The target is a YCII-related domain-containing protein from Clostridium, and the sequence shown may be just one domain of it. The site combines helix and strand surfaces with two loops, and the binder is a helical miniprotein of 85 residues.

Target sequence: MKYFIIEGKLNSSVEIDESIMNEHIAHSQKAIEKGVTLISGLKEDMSGGILIMKANSFEDVEAYLNSDPLKIAGSQEYRIMEFTPHYTHPQTNEWFDR

Starting binder: MTREERLVRRIIEIGRRAEEGERAYLSDSESIRIFEELEELGISRKAVRALARRLYGEEAAKAANRALYALAQQQAHLEQRERQQ

The predicted pose of the binder on its target:
């Protein structure tokens, strides 16, 4: 199991249709429901989202992000940073397989 | 100035905070009020962007677009939280 911090970078020049935004929200909610997303949030400067995810490979994360309706529409790009969790809060230990 | 134009100006201002080196803060209560007003006035997010562009230009439309993105994310979060109660 591998762990990732993902930074979304919004392209404010590209308008987001309401239907595309709804599809993006549904896409994100499925990942939360499957348990592969720990945190989904918004950067304070409105420049995009932040995610913490787990997956078997970097390529699985890429496939997930490339299927995101916002990515497909050109509205948001993603930077993927793999990390090794060393210290985790006890309430999150099950998600981190600890 | 109409209610629609005041709402659009507020949405532009929210989106401009980050450009001006300020922290762009969006509270739950602010988000709720904006969504309620959009619904009461019957204005789509597309119409907000179009009005922003027409009255204040392309940079205002980009700021509105950024704010509308953040507002939509916040609304989805608040709705999910309500369903869990």
């Amino acid at each position: 199991m591998k762990y990732f911090i993902i930074e979304g970078k919004l392209n404010s020049s590209v308008e987001i249709d309401e239907s595309i935004m709804n599809e993006h929200i549904a896409h994100s909610q499925k990942a939360i429901e499957k348990g592969v997303t720990l945190i989904s949030g918004l950067k304070e400067d409105m420049s995009g989202g932040i995610l913490i995810m787990k997956a078997n490979s970097f390529e699985d994360v890429e496939a997930y992000l490339n299927s995101d309706p916002l990515k497909i529409a050109g509205s948001q790009e993603y930077r993927i940073m793999e990390f090794t969790p060393h210290y985790t809060h006890p309430q999150t230990n099950e998600w981190f397989d600890r | 100035m109409t209610r629609e134009e005041r709402l659009v100006r507020r949405i532009i201002e929210i989106g401009r905070r980050a450009e001006e080196g300020e922290r762009a803060y969006l509270s739950d209560s602010e988000s709720i009020r904006i969504f309620e007003e959009l619904e009461e006035l019957g204005i789509s997010r597309k119409a907000v962007r179009a009005l922003a562009r027409r009255l204040y230009g392309e940079e205002a439309a980009k700021a509105a677009n950024r704010a509308l993105y953040a507002l939509a994310q916040q609304q989805a979060h608040l709705e999910q939280r309500e369903r869990q109660q």

One target loop runs from S12 to D17, and the other from E44 to G48. The binder's fourth helix sets Y69 among target L10, I16, M21, L42, G48 and L70, with hydrogen bonds to target Q76 and the backbone of G49. Its third helix offers arginines to target E15 and E18, while its first helix and the following loop meet target M46.

All structures and effects on binding here are computed, not measured. Each mutant carries one or more swaps in the binder and is compared with the reference, the best design so far.

Would you expect A24P/R49K/Q73F to destabilise the complex? Yes, it is predicted to be less stable. In the reference, binder A24 shares a backbone hydrogen bond with target E44, R49 forms a salt bridge with target E15, and Q73 hydrogen-bonds to target H24. Proline lacks a backbone NH and phenylalanine lacks a polar tip, but the mutant cannot be placed reliably, so the cause stays uncertain.

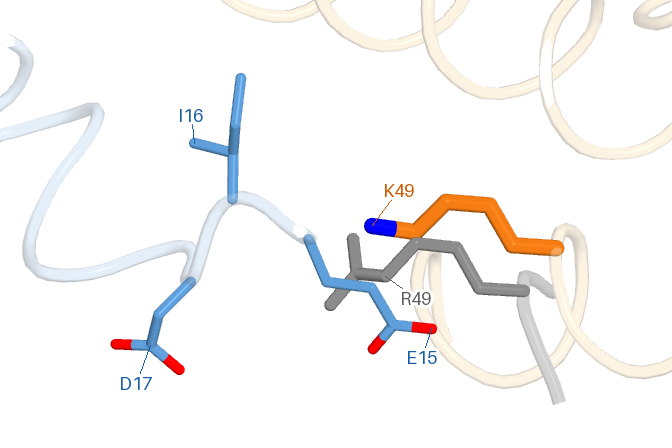
R49K near target E15, I16 and D17, with the old side chain gray, the new one orange and target residues blue. Here and below, any dashes link polar atoms that lie close in one sampled model; the text follows the consensus of the predictions, so the two can differ.

Does A72D make the modelled binder stick better? No, predicted binding stays roughly where it was. On the fourth helix, alanine and aspartate both rest against target M21, and the added charge finds no partner on the target.

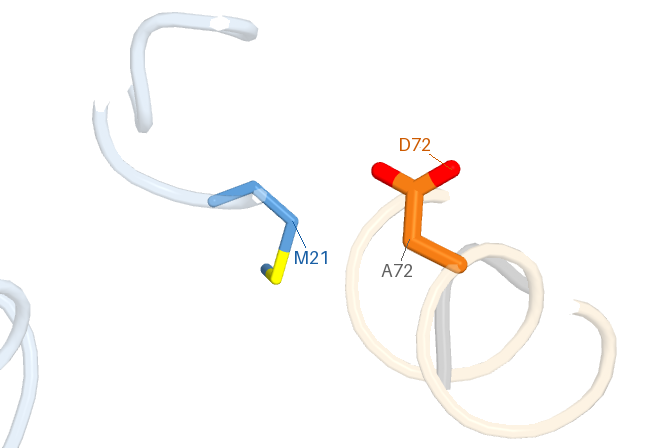
A72D beside target M21.

In which direction does A18L/A70L move predicted binding? Sharply downward. Binder A18, on the first helix, lies against target D45, and A70, on the fourth, against target M46. Larger side chains may fit that loop poorly in this combination, but the mutant has no dependable bound structure, and neither leucine can be blamed alone.

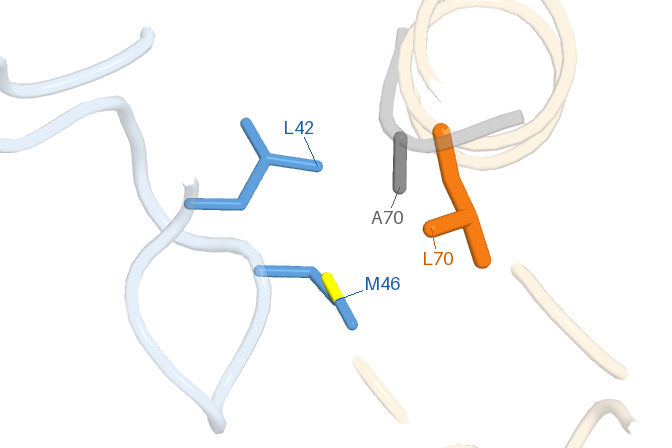
A70L beside target L42 and M46.

Say we put K62H into the binder: gain, loss or no real change? No real change is predicted. Histidine lies along target S12 and S13 just as lysine does, which suggests that this fourth-helix contact does not need a full positive charge.

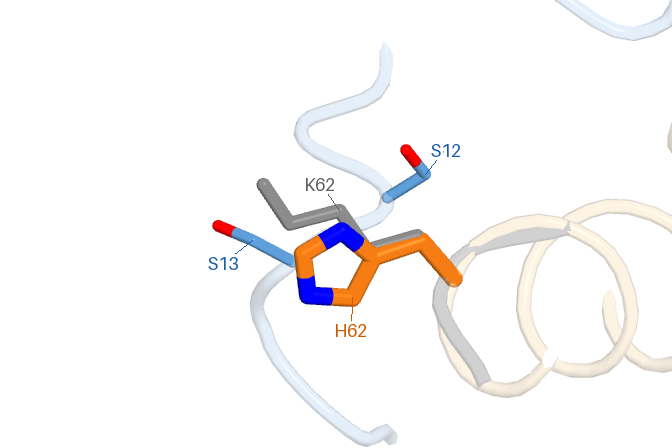
K62H beside target S12 and S13.

Does I14L/N65Q damage predicted binding? It doesn't; binding is expected to hold steady. On the first helix, binder L14 keeps the contact with target M46. On the fourth, N65 hydrogen-bonds to the backbone of target S12 and V14, whereas the longer Q65 simply leans on target S12 and I16. Binder R66 also loses target M46, and Y69 loses target I16, at no evident net cost.

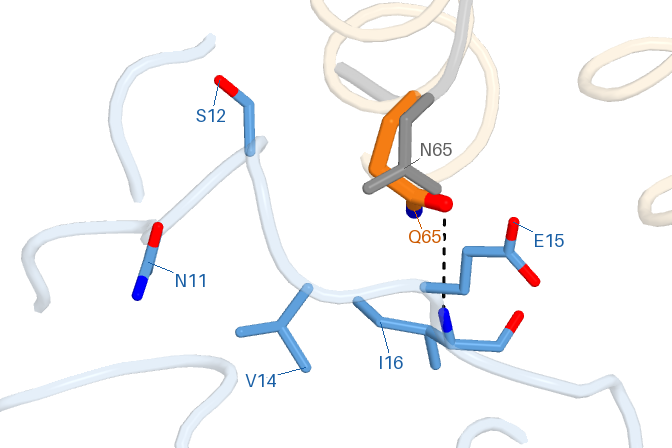
N65Q near target N11, S12, V14, E15 and I16.

Is I12V/N65Q predicted to enhance affinity, reduce it or be neutral? It comes out neutral. Binder position 12, on the first helix, makes no lasting target contact as either isoleucine or valine. This time Q65 hydrogen-bonds to the backbone of target I16, and binder R66 and Y69 lose the same contacts as before. The target loop seems to offer an amide several ways to settle.

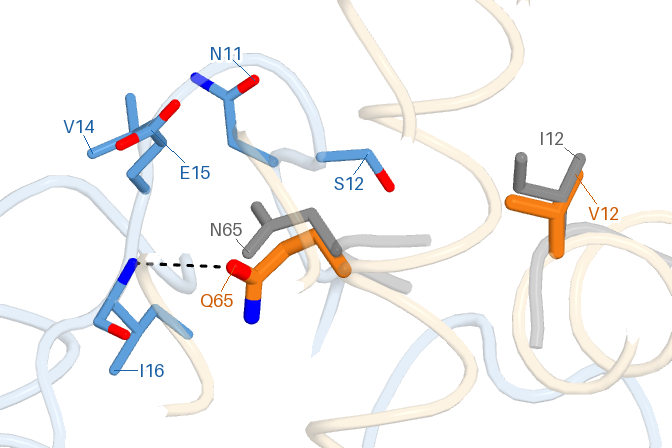
N65Q and I12V, with target N11, S12, V14, E15 and I16.

Would you expect A72S to destabilise the complex? No, its predicted stability is about the same. Serine touches target M21 as alanine does, and its hydroxyl adds no hydrogen bond to the target.

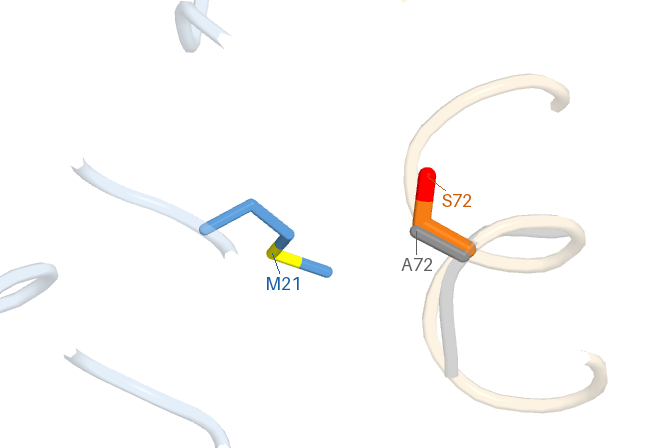
A72S beside target M21.

Does A24E/R66I make the modelled binder stick better? No, predicted binding worsens. In the binder's loop, E24 only grazes target E44, giving up alanine's backbone hydrogen bond and its contacts with target D45 and M46. On the fourth helix, I66 keeps arginine's contact with target M46 and adds target S12. Repulsion between the new glutamate and the acidic target loop is plausible, though either swap could contribute.

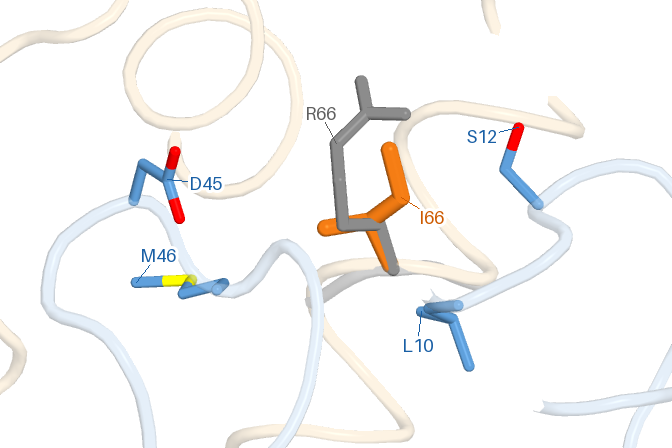
R66I near target L10, S12, D45 and M46.

In which direction does K62Q move predicted binding? Neither way, so the starting design remains the reference. Glutamine keeps lysine's contacts with target S12 and S13, while binder R66 shifts from target M46 to S12. An uncharged polar side chain appears to suit these serines about as well as lysine.

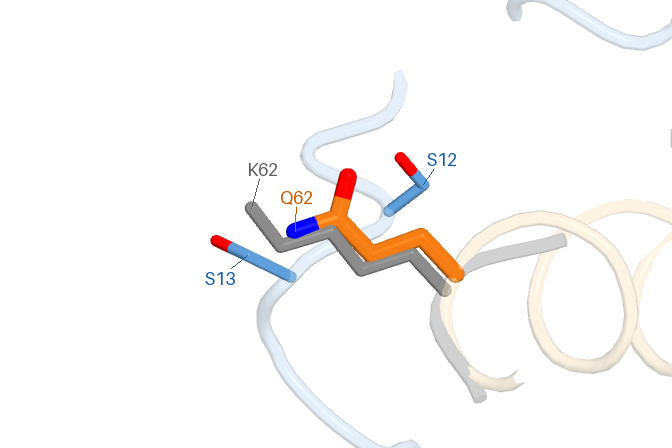
K62Q beside target S12 and S13.

Say we introduce E20R/Q75K: gain, loss or no real change? A predicted gain, and this mutant becomes the reference. Neither position, on the first and fourth helices, holds a target contact before or after, although binder R66 gains a hydrogen bond to the backbone of target D45. A more positive binder may suit this acidic site, but direct contacts at the swapped positions do not explain the gain.

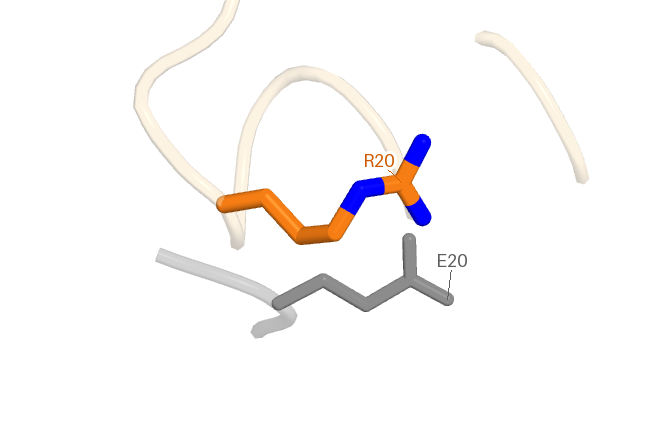
E20R, with no target residue close enough to draw.

Does Q73E damage predicted binding? It doesn't; binding is expected to improve, and E73 joins the reference. Like glutamine, this fourth-helix glutamate lies against target M21 and hydrogen-bonds to target H24, while nearby binder A70 now reaches target L42. The swap stands alone, so it earns the credit. A carboxylate may be a better partner for the histidine while keeping nearly the same shape.

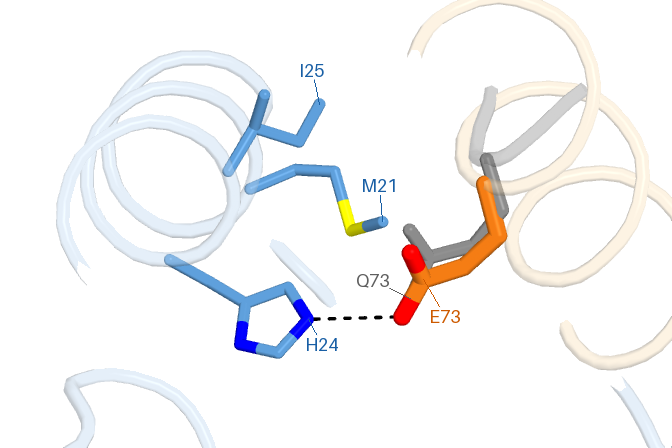
Q73E near target M21, H24 and I25.

Is I14V/K62L/E73Q predicted to enhance affinity, reduce it or be neutral? It reduces predicted affinity greatly. Binder V14 still meets target M46, but L62 keeps only target S13 of the two serines. Q73 retains the hydrogen bond to target H24 while leaving target M21. Binder R66 also loses target S47, and A70 loses target L42. Undoing the helpful glutamate probably contributes, though the other swaps may share the cost.

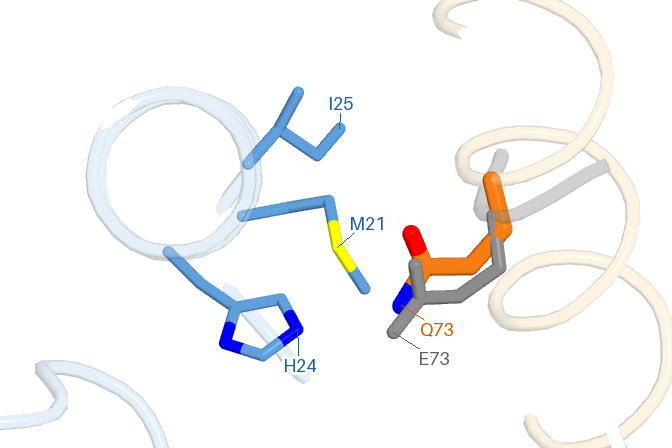
E73Q near target M21, H24 and I25.

Would you expect R45W/R66E to destabilise the complex? No, its modelled stability hardly changes. On the third helix, W45 exchanges arginine's salt bridge with target E18 for packing against target I16, E18 and M21. Binder E66 keeps only target L10, dropping M46, S47 and the hydrogen bond to the D45 backbone. Binder N65 moves a hydrogen bond from target S12 to I16. The broad tryptophan surface may offset the losses, but the two effects cannot be separated.

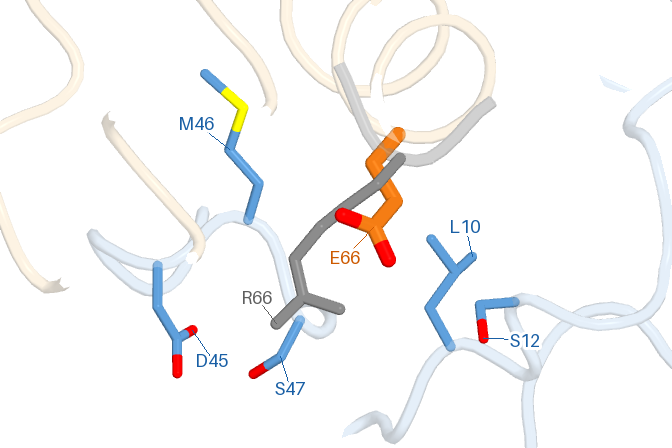
R66E near target L10, S12, D45, M46 and S47.

Does R49K/K62T/A76Y make the modelled binder stick better? No, predicted binding is much worse. On the third helix, K49 still hydrogen-bonds to the backbone of target I16 but loses the salt bridge with target E15, and the short T62 no longer reaches target S13. On the fourth helix, Y76 keeps alanine's contact with target I25 and adds a hydrogen bond to target Q29. The missing salt bridge is a reasonable suspect, though no swap is tested alone.

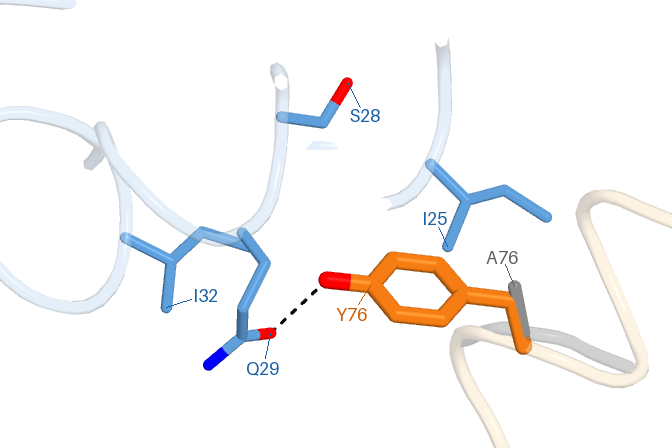
A76Y near target I25, S28, Q29 and I32.

In which direction does E30S/A60G move predicted binding? Upward, and both swaps enter the reference. Binder positions 30 and 60, on the second and fourth helices, have no lasting target contact in either design. Binder N65 gains packing against target S12 and loses its hydrogen bond to the backbone of target V14. Less negative charge or a small helix adjustment could help, but the contacts leave the gain unexplained.

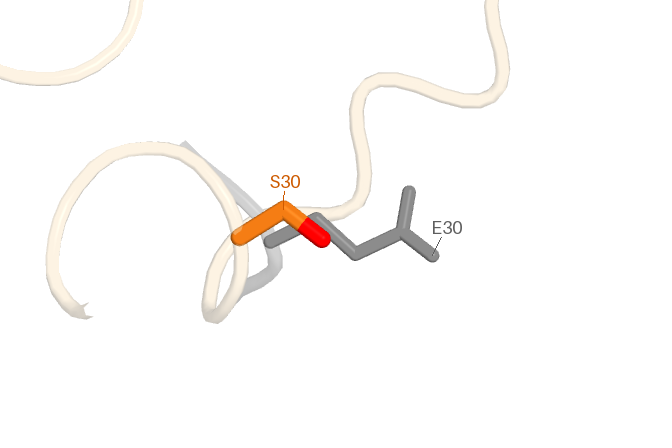
E30S, with no target residue near enough to show.

Say we build in R66M/R83P: gain, loss or no real change? A large predicted loss. Binder M66 touches target S12 and M46 but gives up L10 and S47, and it cannot donate arginine's hydrogen bond to the backbone of target D45. Binder R83 only brushes target Q29, and P83 holds no contact, although proline could disturb the end of the fourth helix. Either swap may be responsible.

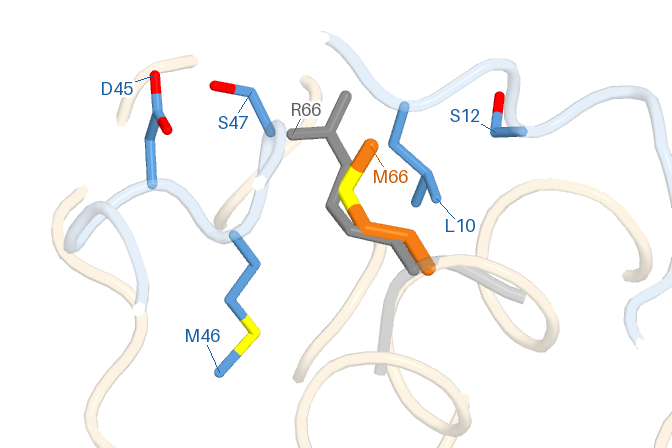
R66M near target L10, S12, D45, M46 and S47.

Does A18K/E73L damage predicted binding? It does; binding is expected to suffer. Binder K18 stays against target D45 without forming a salt bridge, and loses alanine's contact with target M46. L73 still meets target M21 but cannot hydrogen-bond to target H24. Binder R66 leaves target M46 too. The result fits a preference for a polar partner at the histidine, though the lysine may also matter.

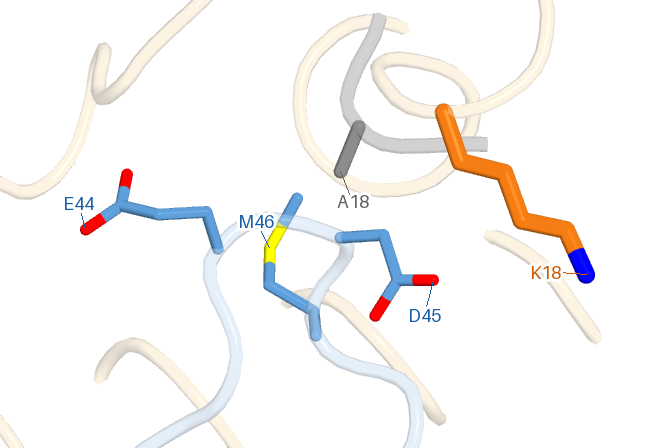
A18K near target E44, D45 and M46.

Is L26M/R66N predicted to enhance affinity, reduce it or be neutral? It reduces predicted affinity. In the binder's loop, M26 loses leucine's contact with target M46. The short N66 keeps target L10 and hydrogen-bonds to target S12, but no longer reaches D45, M46 or S47. Both positions withdraw from the same target loop, which may explain the decline.

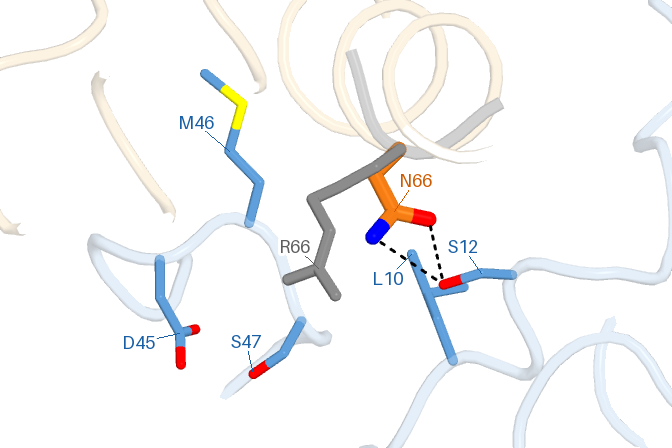
R66N near target L10, S12, D45, M46 and S47.

Would you expect A67I/A70I/A72G to destabilise the complex? No, it is predicted to be more stable, and all three fourth-helix swaps are kept. Binder I67 only grazes target M46, as alanine does. I70 puts a larger hydrophobic side chain against the same target L42 and M46, while G72 eases off target M21, just brushing it and I25. Elsewhere, binder E19 gains a hydrogen bond to target S12, and R45 trades its salt bridge with target E18 for a hydrogen bond to the I16 backbone. Binder A18 loses target D45, and L26 loses target M46. Fuller packing at position 70 is a plausible reason, but the credit belongs to the set.

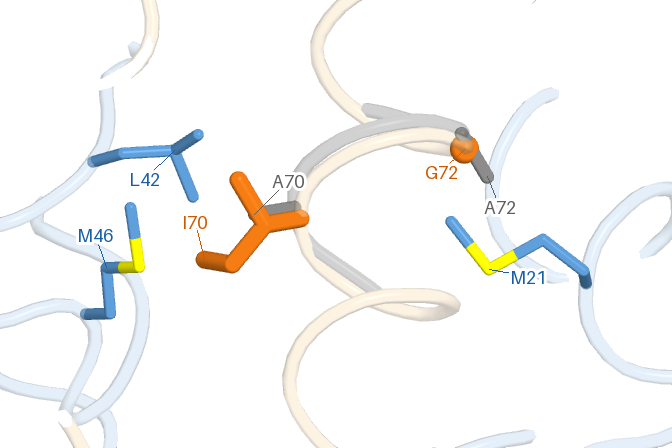
A70I and A72G near target M21, L42 and M46.

This last mutant is the best design overall. It carries E20R/E30S/A60G/A67I/A70I/A72G/Q73E/Q75K, has a confidently modelled interface, and is predicted to bind far better than the starting binder.

Final binder: MTREERLVRRIIEIGRRAERGERAYLSDSSSIRIFEELEELGISRKAVRALARRLYGEEGAKAANRILYILGEQKAHLEQRERQQ

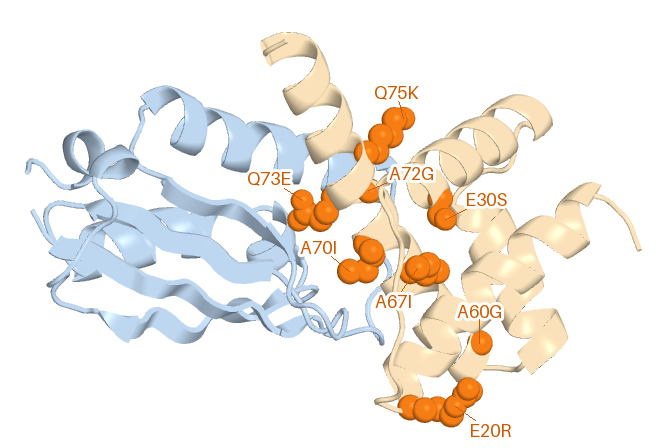
The whole final complex, with the target pale blue, the binder pale orange and side chains that differ from the start as orange spheres.

The predictions favor an interface built on the binder's fourth helix. Y69 fills a largely hydrophobic pocket and hydrogen-bonds to target G49 and Q76, although no mutant tests its replacement. Glutamate at binder position 73, facing target H24 and M21, is the one improvement traced to a single swap. Isoleucine at 70 fits against target L42 and M46, at least alongside binder I67 and G72. Arginine at 66 reaches both target loops, and arginine at 49 pairs with target E15. Binder I14, A18 and A24 complete the packing around target M46.

There is more freedom at binder position 62, which accepts lysine, histidine or glutamine, at 65, which accepts either amide, and at 72, which accepts several small residues. Two favorable pairs of swaps also make the binder more positive away from the interface, though charge is not isolated as the cause.

The predictions argue against replacing the small alanines at binder positions 18 and 24, putting a nonpolar residue at 73, or shortening R49 to lysine. Replacing R66 also accompanies weaker predicted binding, except in R45W/R66E. These cautions all come from combined swaps, so each marks a risk whose individual cost is unknown.